Target, a YugN-like family protein from Bacillaceae (possibly a single domain of it): MQFEESRLNGKVLPFSMLEHIMHQHGIIRAGQWDYERITYDYKFEDMTNGDVYYLRIPCRVVEGEVERAHAKIEVLNPYLGKHYYPHGVEYNEEFPKNIVKHCKKLIDQIAAEIH

Starting antibody Fv: VH: EVQLQQSGPELVQPGASVKISCKTSGYDFDLNRMHWVKQSHGKSLEWIGGIQPDLGMASYKQSFKDKATLTVDKSSSTAYMELNSLTSEDSAVYYCATSSLQYWGQGTLVTVSA VL: DILLTQSPAILSVSPGERVSFSCRASQSVIFGVHWFQQRINGSPRLLIEYASSLLSGIPSRFSGSGSGTDFTLTINSVESEDIADYYCQQYQSDPITFGSGTKLEIK

Folding the sequences together gives this model.
């Protein structure tokens, strides 16, 4: 599921500023080898049925060098996926309304913290 | 001021379960992930997992998925961790901490009797 | 997983001496590790975020430096209240990991 109309989409900011905002929310970067693209992962599990969900916030480098912490990054459309073992994460389905509502609230809060 | 108050020490038998509480105040509990951390005697700190209180959903370090269960009670701003099937290797101090790991509870000693 | 290796395991110094704690990461930690103090019977206390950013209320004798894979915590003039274990920690990748710790002793 894509959050195409999110207030995050198209925001450009220093990488260090976004890292700090994500850190304050307990959001961690995915272990990606491609430093020209950065994805933030927010994983949560429903222990009652074993469902695993990911809110993912993709970014791309638009200026500078990631390793020097001076990069500027553009935030892309956040997306929500559900993990299906062993197939992986699926994004093209309808998700529980409480999860979608939470993700929208978190996205809006993060966007409001970007100057 | 941010405060995290954990439940008192537990002495339990092998194979039992224990549930540790972490009562919070002074910040927005619902929007902030709560972390849990294990510290065995004389050893380093090991992250167990984190829970998002407004969803009641968590994520876990793989080694703890069958050991720990994280829950919340939003009405009392309290987080819980339940440890099941206890062994002597589960004897440790357990901490709750805020999303950025800035504020910590006082710790809960769990001792599993031989 | 990002492995954090701290050395030495124990530092023994006299009051007023300068001491440095080493933390090495198994891969680059772009914004730097965080540093914690833990006194005996105490909870972890966050001292430094992002390698060098001193938290409010932490004495100015504490400082941090380093980048990439090599990070250092320094106490300019050690005081008796600094007797503690010191841990580096990374929040860059899941899972969150801590170093093995360095114990500071005062002679």
């Amino acid at each position: 599921m894509q959050f195409e109309e999110s207030r995050l989409n198209g925001k450009v900011l220093p990488f260090s500023m976004l890292e700090h905002i994500m850190h304050q929310h307990g959001i961690i970067r995915a272990g990606q080898w491609d430093y020209e693209r950065i994805t933030y992962d927010y994983k949560f599990e429903d222990m009652t049925n074993g469902d695993v969900y990911y809110l993912r916030i993709p970014c791309r480098v638009v200026e500078g060098e990631v390793e020097r912490a001076h990069a500027k990054i553009e935030v892309l459309n956040p997306y929500l996926g559900k993990h299906y073992y062993p197939h992986g994460v699926e994004y093209n389905e309808e998700f529980p309304k409480n999860i979608v509502k939470h993700c929208k609230k978190l996205i809006d809060q993060i966007a409001a913290e970007i100057h | 001021e941010v405060q995290l108050q954990q439940s008192g020490p537990e002495l339990v038998q092998p194979g039992a379960s224990v549930k540790i509480s972490c009562k919070t105040s002074g910040y927005d509990f619902d929007l902030n992930r709560m972390h849990w951390v294990k510290q065995s005697h004389g050893k380093s700190l090991e992250w167990i997992g984190g829970i998002q209180p407004d969803l009641g959903m968590a994520s876990y370090k793989q080694s703890f998925k069958d050991k720990a269960t994280l829950t919340v009670d939003k009405s009392s701003s309290t987080a819980y961790m339940e440890l099941n099937s206890l062994t002597s290797e589960d004897s440790a101090v357990y901490y709750c901490a805020t999303s950025s790991l800035q504020y910590w509870g006082q710790g809960t000693l769990v001792t599993v009797s031989a | 997983d990002i492995l954090l290796t701290q050395s030495p395991a124990i530092l023994s110094v006299s009051p007023g001496e300068r001491v440095s704690f080493s933390c090495r990461a198994s891969q680059s930690v772009i914004f730097g590790v965080h540093w914690f103090q833990q006194r005996i019977n105490g909870s972890p206390r966050l001292l430094i975020e992002y390698a060098s950013s001193l938290l409010s209320g932490i004495p100015s004798r504490f400082s941090g430096s380093g980048s990439g894979t090599d990070f250092t915590l320094t106490i300019n003039s050690v005081e008796s209240e600094d007797i503690a274990d010191y841990y580096c920690q990374q929040y860059q990748s899941d899972p969150i990991t801590f170093g093995s710790g360095t114990k500071l002793e005062i002679k």

The site combined a helix bearing His20, His23 and Gln24, the loop around Ile28, a strand running from Tyr42 to Asp46, and a helix bearing His102 and Lys105. The light chain and CDR-H3 met the first helix and loop, while CDR-H1 and CDR-H2 covered the rest. Binder residues carry H: or L: and are numbered sequentially along each chain; unprefixed residues are the target's. Every structure and binding outcome here was computed, not measured.

## Variant 1

H:p.Arg33Asn/H:p.Ala58Ile/H:p.Ser99Ala/L:p.Tyr91Trp ranked far worse than the starting design, which remained the incumbent. H:Arg33, H:Ala58 and H:Ser99 had hydrogen-bonded to the backbones of Lys43, Glu45 and Gln24, respectively, and L:Tyr91 had rested against His23, Gly26 and Ile28. The variant could not be placed reliably, so the loss could not be traced to one edit.

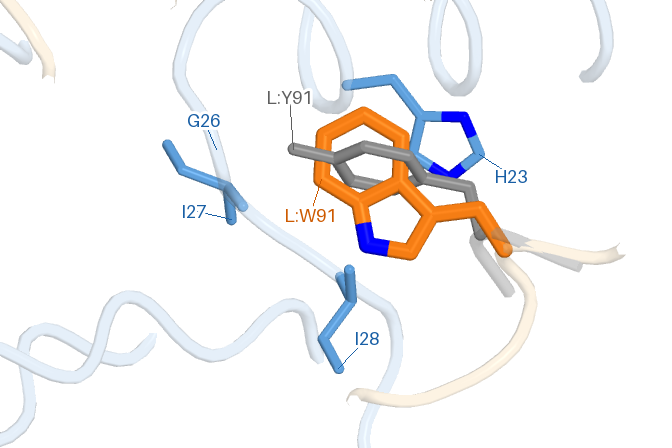
L:p.Tyr91Trp near His23 and Ile28, with the old side chain gray, the new one orange and target residues blue. In every panel, a dashed line is a polar contact in that particular model; only those that persist from model to model count as bonds in the text.

## Variant 2

H:p.Gln52Phe/L:p.Glu49Arg/L:p.Tyr91Trp ranked worse. The edits replaced the hydrogen-bond partners of Tyr42 (H:Gln52) and His23 (framework L:Glu49) and enlarged the ring at L:91. Reversing a charge beside His23 may have hurt, but the pose was too uncertain to tell.

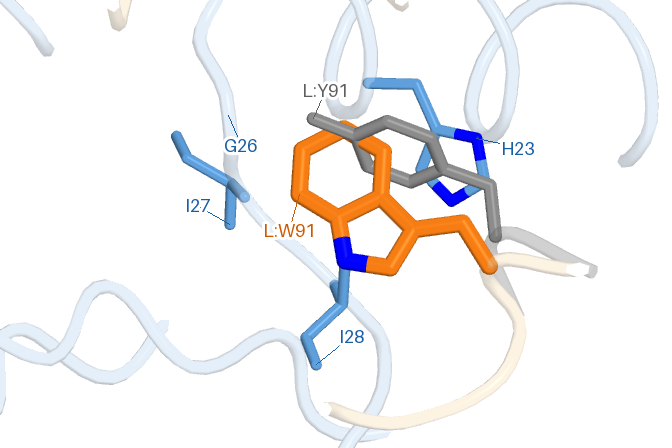
L:p.Tyr91Trp beside His23, Gly26, Ile27 and Ile28.

## Variant 3

H:p.Ser100Lys/L:p.Phe31His/L:p.Asp94Val/L:p.Ile96Leu fell far below the incumbent. H:Ser100 had sat against His23 and Gln24, L:Phe31 against Phe15, Ser16, Glu19 and Ala69, and both CDR-L3 residues against Ile28. A long lysine might have crowded the helix, though no dependable pose emerged.

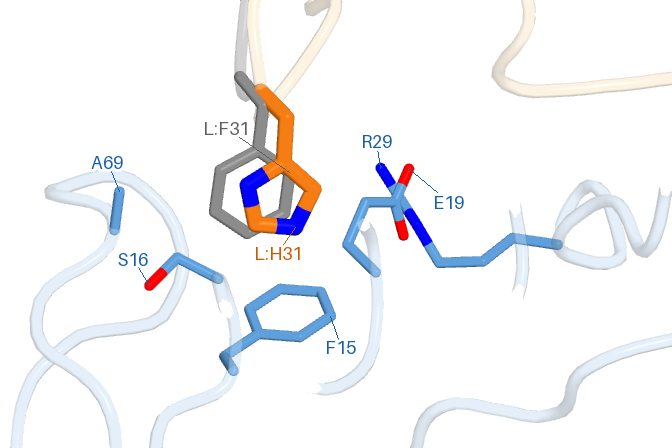
L:p.Phe31His near Phe15, Ser16 and Glu19, with the variant laid onto the earlier pose.

## Variant 4

H:p.Asn32His, on its own, ranked far worse. The CDR-H1 asparagine had only grazed Gln24, and the histidine variant had no trustworthy placement. So slight a contact did not explain the drop.

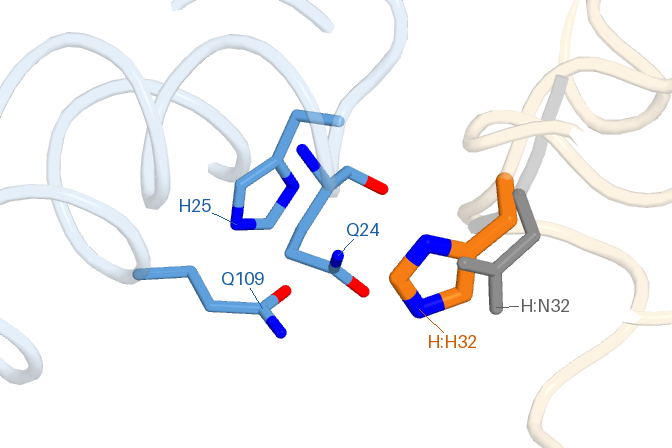
H:p.Asn32His with Gln24, His25 and Gln109.

## Variant 5

H:p.Asn32His/H:p.Ser99Met/L:p.Tyr91Glu ranked far better and became the incumbent. The pose shifted. H:His32 now hydrogen-bonded to the Gln24 backbone and lay against His25, while H:Met99 traded serine's bond to that backbone for packing against Gln24. L:Glu91 kept tyrosine's contacts with His23 and Ile28 and added a hydrogen bond to His23, a natural partner for a carboxylate.

Elsewhere, H:Asp30 gained a salt bridge with Lys105 and H:Leu31 reached Leu106 and Gln109, while H:Arg33 and H:Gln52 left Tyr42. Since the histidine alone had done badly, the gain evidently needed one or both accompanying edits.

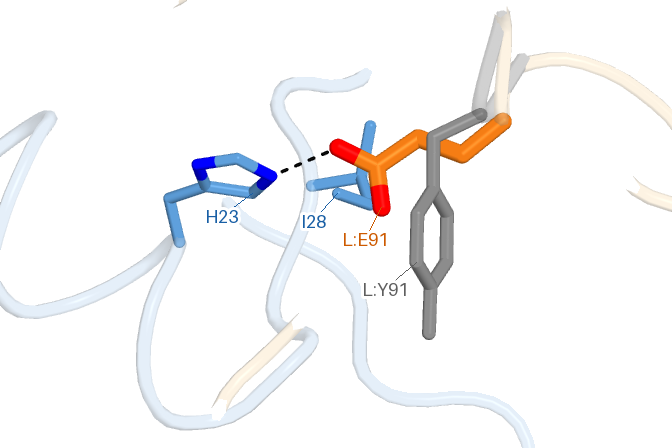
L:p.Tyr91Glu beside His23 and Ile28, with the old binder laid onto the new pose.

## Variant 6

With H:p.Asp54Tyr, the design ranked far worse than the new incumbent. The CDR-H2 aspartate had hydrogen-bonded to His102 and formed a salt bridge with Lys105. The resulting pose was unreliable, but a bulky, neutral ring probably could not replace a compact acid there.

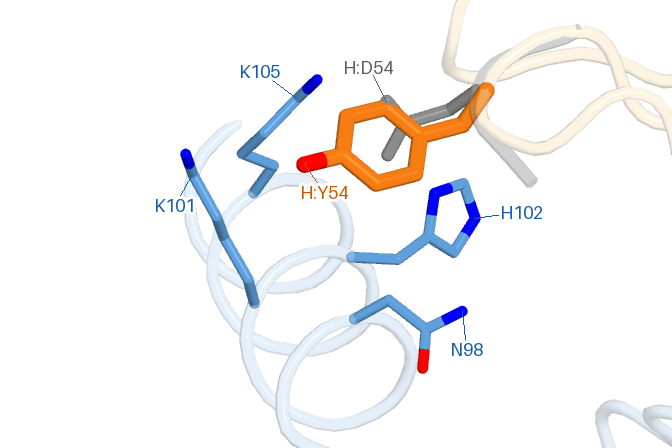
H:p.Asp54Tyr near His102 and Lys105, with the variant laid onto the earlier pose.

## Variant 7

H:p.His32Gln/H:p.Ala58Thr/H:p.Gln102Ala also ranked far worse. H:His32 and H:Gln102 had both hydrogen-bonded to Gln24, whereas H:Ala58 had merely brushed Met47. Disturbing the hold on Gln24 was a plausible cause, with no credible pose to confirm it.

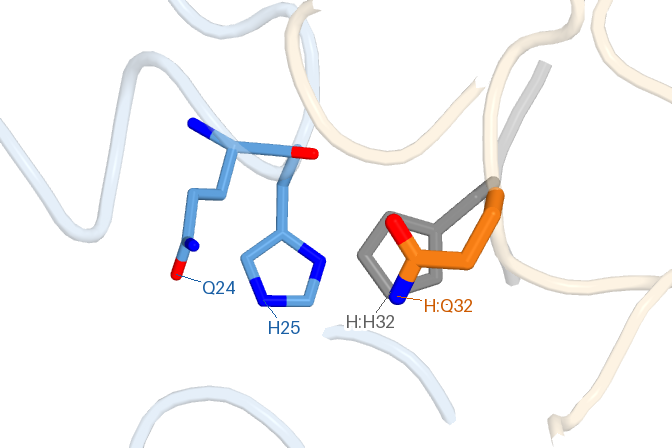
H:p.His32Gln beside Gln24 and His25.

## Variant 8

H:p.Leu31Gln/H:p.Met57Arg/H:p.Gln102Ser/L:p.His34Ala came out far worse. H:Leu31 had lain along Lys105, Leu106 and Gln109, H:Met57 had touched Asp46, H:Gln102 had bonded to Gln24, and L:His34 had met His23. The edits made the first two more polar and shortened the others. Their effects could not be separated, and the placement was uncertain.

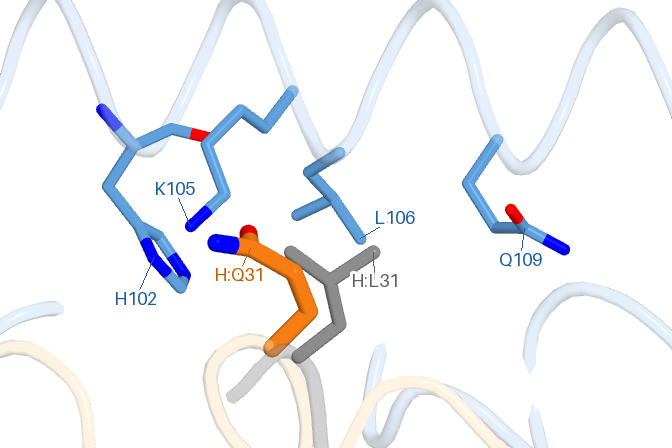
H:p.Leu31Gln near Lys105, Leu106 and Gln109, with the variant laid onto the earlier pose.

## Variant 9

H:p.His32Ser/H:p.Asp54Gln/L:p.His34Gln/L:p.Glu49Gln ranked far behind the incumbent. It removed the rings that met His25 and His23, and neutralized both the acid facing His102 and Lys105 and the acid bonded to His20 and His23. Amides can hydrogen-bond but cannot form salt bridges, which may have mattered at H:54. No firm pose was obtained.

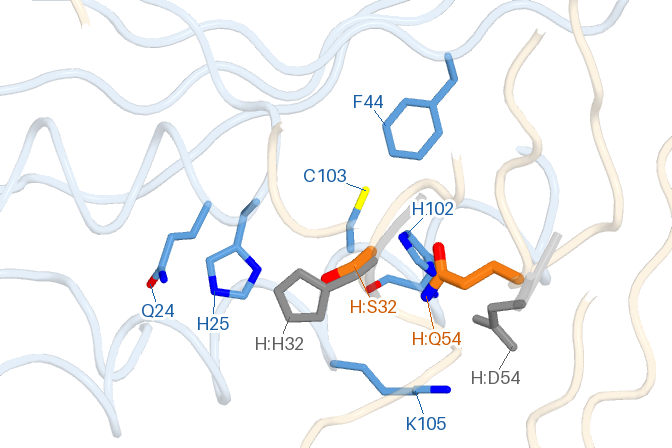
H:p.Asp54Gln and H:p.His32Ser with Gln24, His25, His102 and Lys105, the variant laid onto the earlier pose.

## Variant 10

The single edit H:p.Leu55Arg ranked far worse. Leucine had nestled among Phe44, Asn98, Ile99 and His102, where strand and helix met. Although the new pose was doubtful, this partly hydrophobic patch probably suited a long, charged side chain poorly.

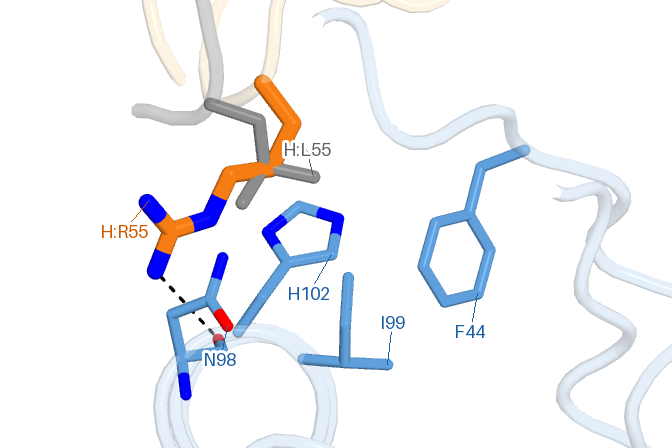
H:p.Leu55Arg among Phe44, Asn98, Ile99 and His102.

## Variant 11

H:p.Leu31Asp/H:p.Asp54Glu/L:p.Tyr50Asn ranked far worse, too. It put a charge in place of the leucine against Leu106, lengthened the acid at His102 and Lys105, and removed a ring lying against Glu19 and His23. Keeping the charge at H:54 was not enough for this combination, whose pose remained unresolved.

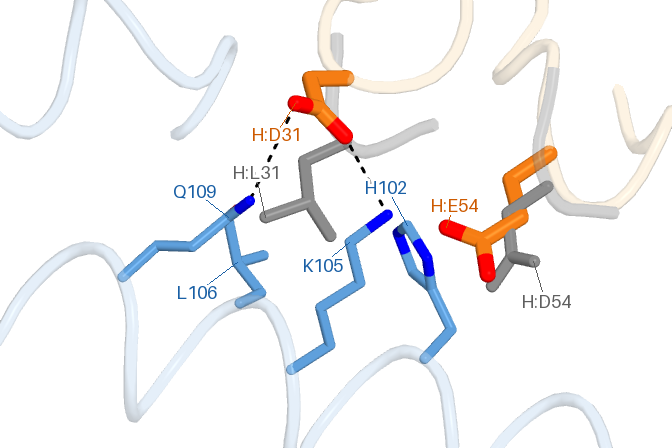
H:p.Leu31Asp and H:p.Asp54Glu near His102, Lys105, Leu106 and Gln109.

## Variant 12

L:p.Phe31Ser/L:p.His34Tyr/L:p.Tyr50Arg/L:p.Glu91Leu ranked about level with the incumbent, which was kept. L:Ser31 lost phenylalanine's packing against Arg29 and Ala30, and L:Leu91 only skimmed Ile28. The hydrogen bonds from L:Glu91 and L:Glu49 to His23 disappeared, but L:Tyr34 supplied a new one, and L:Arg50 added His20 to tyrosine's contacts with Glu19 and His23. Gains may have offset losses, suggesting that His23 could be held in more than one way.

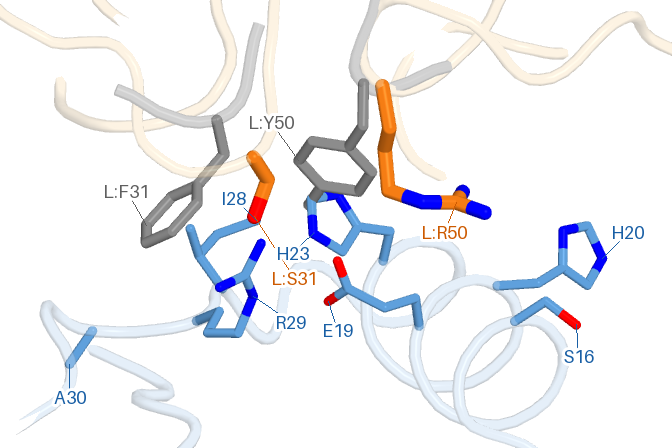
L:p.Tyr50Arg and L:p.Phe31Ser with Glu19, His20, His23, Arg29 and Ala30.

## Variant 13

H:p.Gln52Leu ranked better and took over as incumbent. In the shifted pose, glutamine had hydrogen-bonded to His102; leucine packed against that residue instead. The gain came even though H:Asp30 lost its salt bridge with Lys105. With H:Asp54 already bonding to His102, a nonpolar neighbor may have been more useful than another polar one. Phenylalanine here, in variant 2, was no direct comparison, having come with other edits and before the shift.

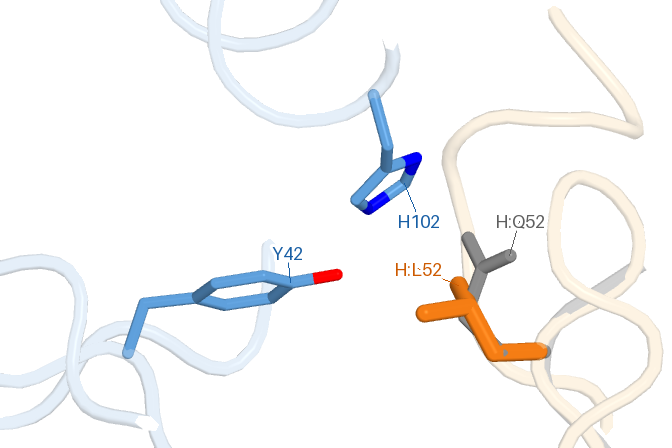
H:p.Gln52Leu beside Tyr42 and His102.

## Variant 14

H:p.Asp28Asn/H:p.Met57Phe/H:p.Ser100Gly/H:p.Gln102Glu ranked better still and was carried forward. H:Asn28 turned a marginal contact with Gln109 into a hydrogen bond. H:Phe57 spread across Phe44, Glu45, Asp46 and Ile99, where methionine had reached only Asp46. H:Glu102 kept the bond to Gln24, while H:Gly100 gave up serine's bonds to the His23 and Gly26 backbones.

Nearby, the H:Leu31 backbone bonded to His25 and H:His32 settled against Gln24, although L:His34 lost a hydrogen bond to His23. The broader aromatic contact was a plausible contributor, but no edit was isolated.

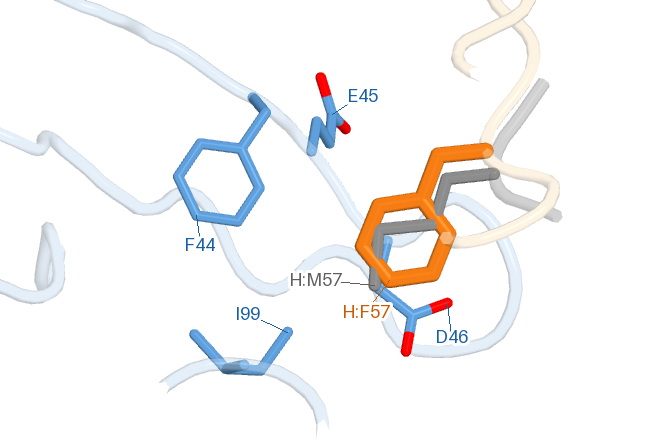
H:p.Met57Phe with Phe44, Glu45, Asp46 and Ile99.

## Variant 15

H:p.Phe57Arg/L:p.Phe31Asn/L:p.His34Ser/L:p.Glu91Met ranked worse. H:Arg57 gained a salt bridge with Asp46 and a bond to the Glu45 backbone, but left Phe44 and Ile99. L:Asn31 bonded to the Arg29 backbone while giving up phenylalanine's contacts with Ala30, Gly31 and Trp33. L:Ser34 scarcely reached His23, and L:Met91 lost glutamate's bond to it. The new polar contacts apparently did not repay the lost packing and the looser hold on His23.

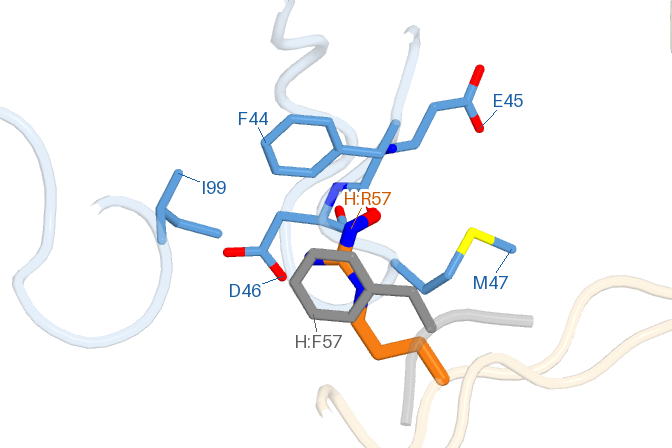
H:p.Phe57Arg with Phe44, Glu45, Asp46, Met47 and Ile99.

## The final design

Variant 14 was the overall best, combining the edits of variants 5, 13 and 14. It ranked far better than the start, with a confidently predicted interface.

Final sequences: VH: EVQLQQSGPELVQPGASVKISCKTSGYNFDLHRMHWVKQSHGKSLEWIGGILPDLGFASYKQSFKDKATLTVDKSSSTAYMELNSLTSEDSAVYYCATMGLEYWGQGTLVTVSA VL: DILLTQSPAILSVSPGERVSFSCRASQSVIFGVHWFQQRINGSPRLLIEYASSLLSGIPSRFSGSGSGTDFTLTINSVESEDIADYYCQQEQSDPITFGSGTKLEIK

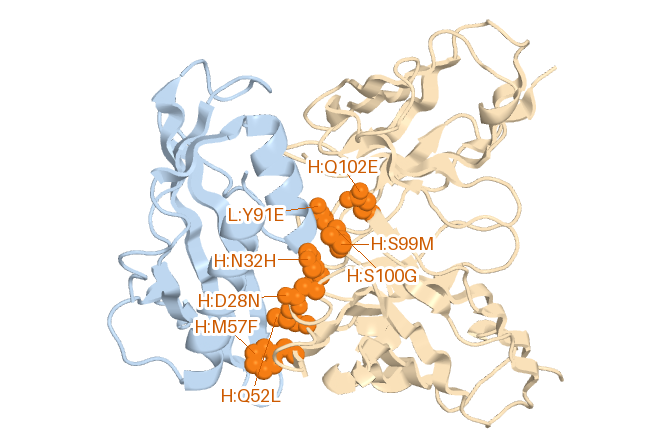
The final complex, with the target pale blue, the binder pale orange and side chains that differ from the start as orange spheres.

## What this target wants

Around His102 and Lys105, the predictions favored a short acid at H:54, flanked by leucines at H:52 and H:55. These preferences had the clearest support, each resting on a single-edit variant. The best design also covered Phe44 and Ile99 with an aromatic ring at H:57, and met the helix near Gln109 with leucine at H:31 and asparagine at H:28.

At Gln24 and His25, the favored arrangement was histidine at H:32, methionine at H:99 and a hydrogen-bonding glutamine or glutamate at H:102. His20 and His23 were held by the acids L:Glu49 and L:Glu91, backed by rings at L:34 and L:50, while L:Phe31 covered the loop from Arg29 to Trp33. That light-chain arrangement had an alternative that ranked about the same.

The predictions argued against tyrosine at H:54, arginine at H:55, and introducing H:His32 alone into the starting design. Less directly, because the edits came in groups, they disfavored tryptophan at L:91, polar replacements for H:Leu31, and trading broad aromatic packing for polar contacts while leaving His23 less well held.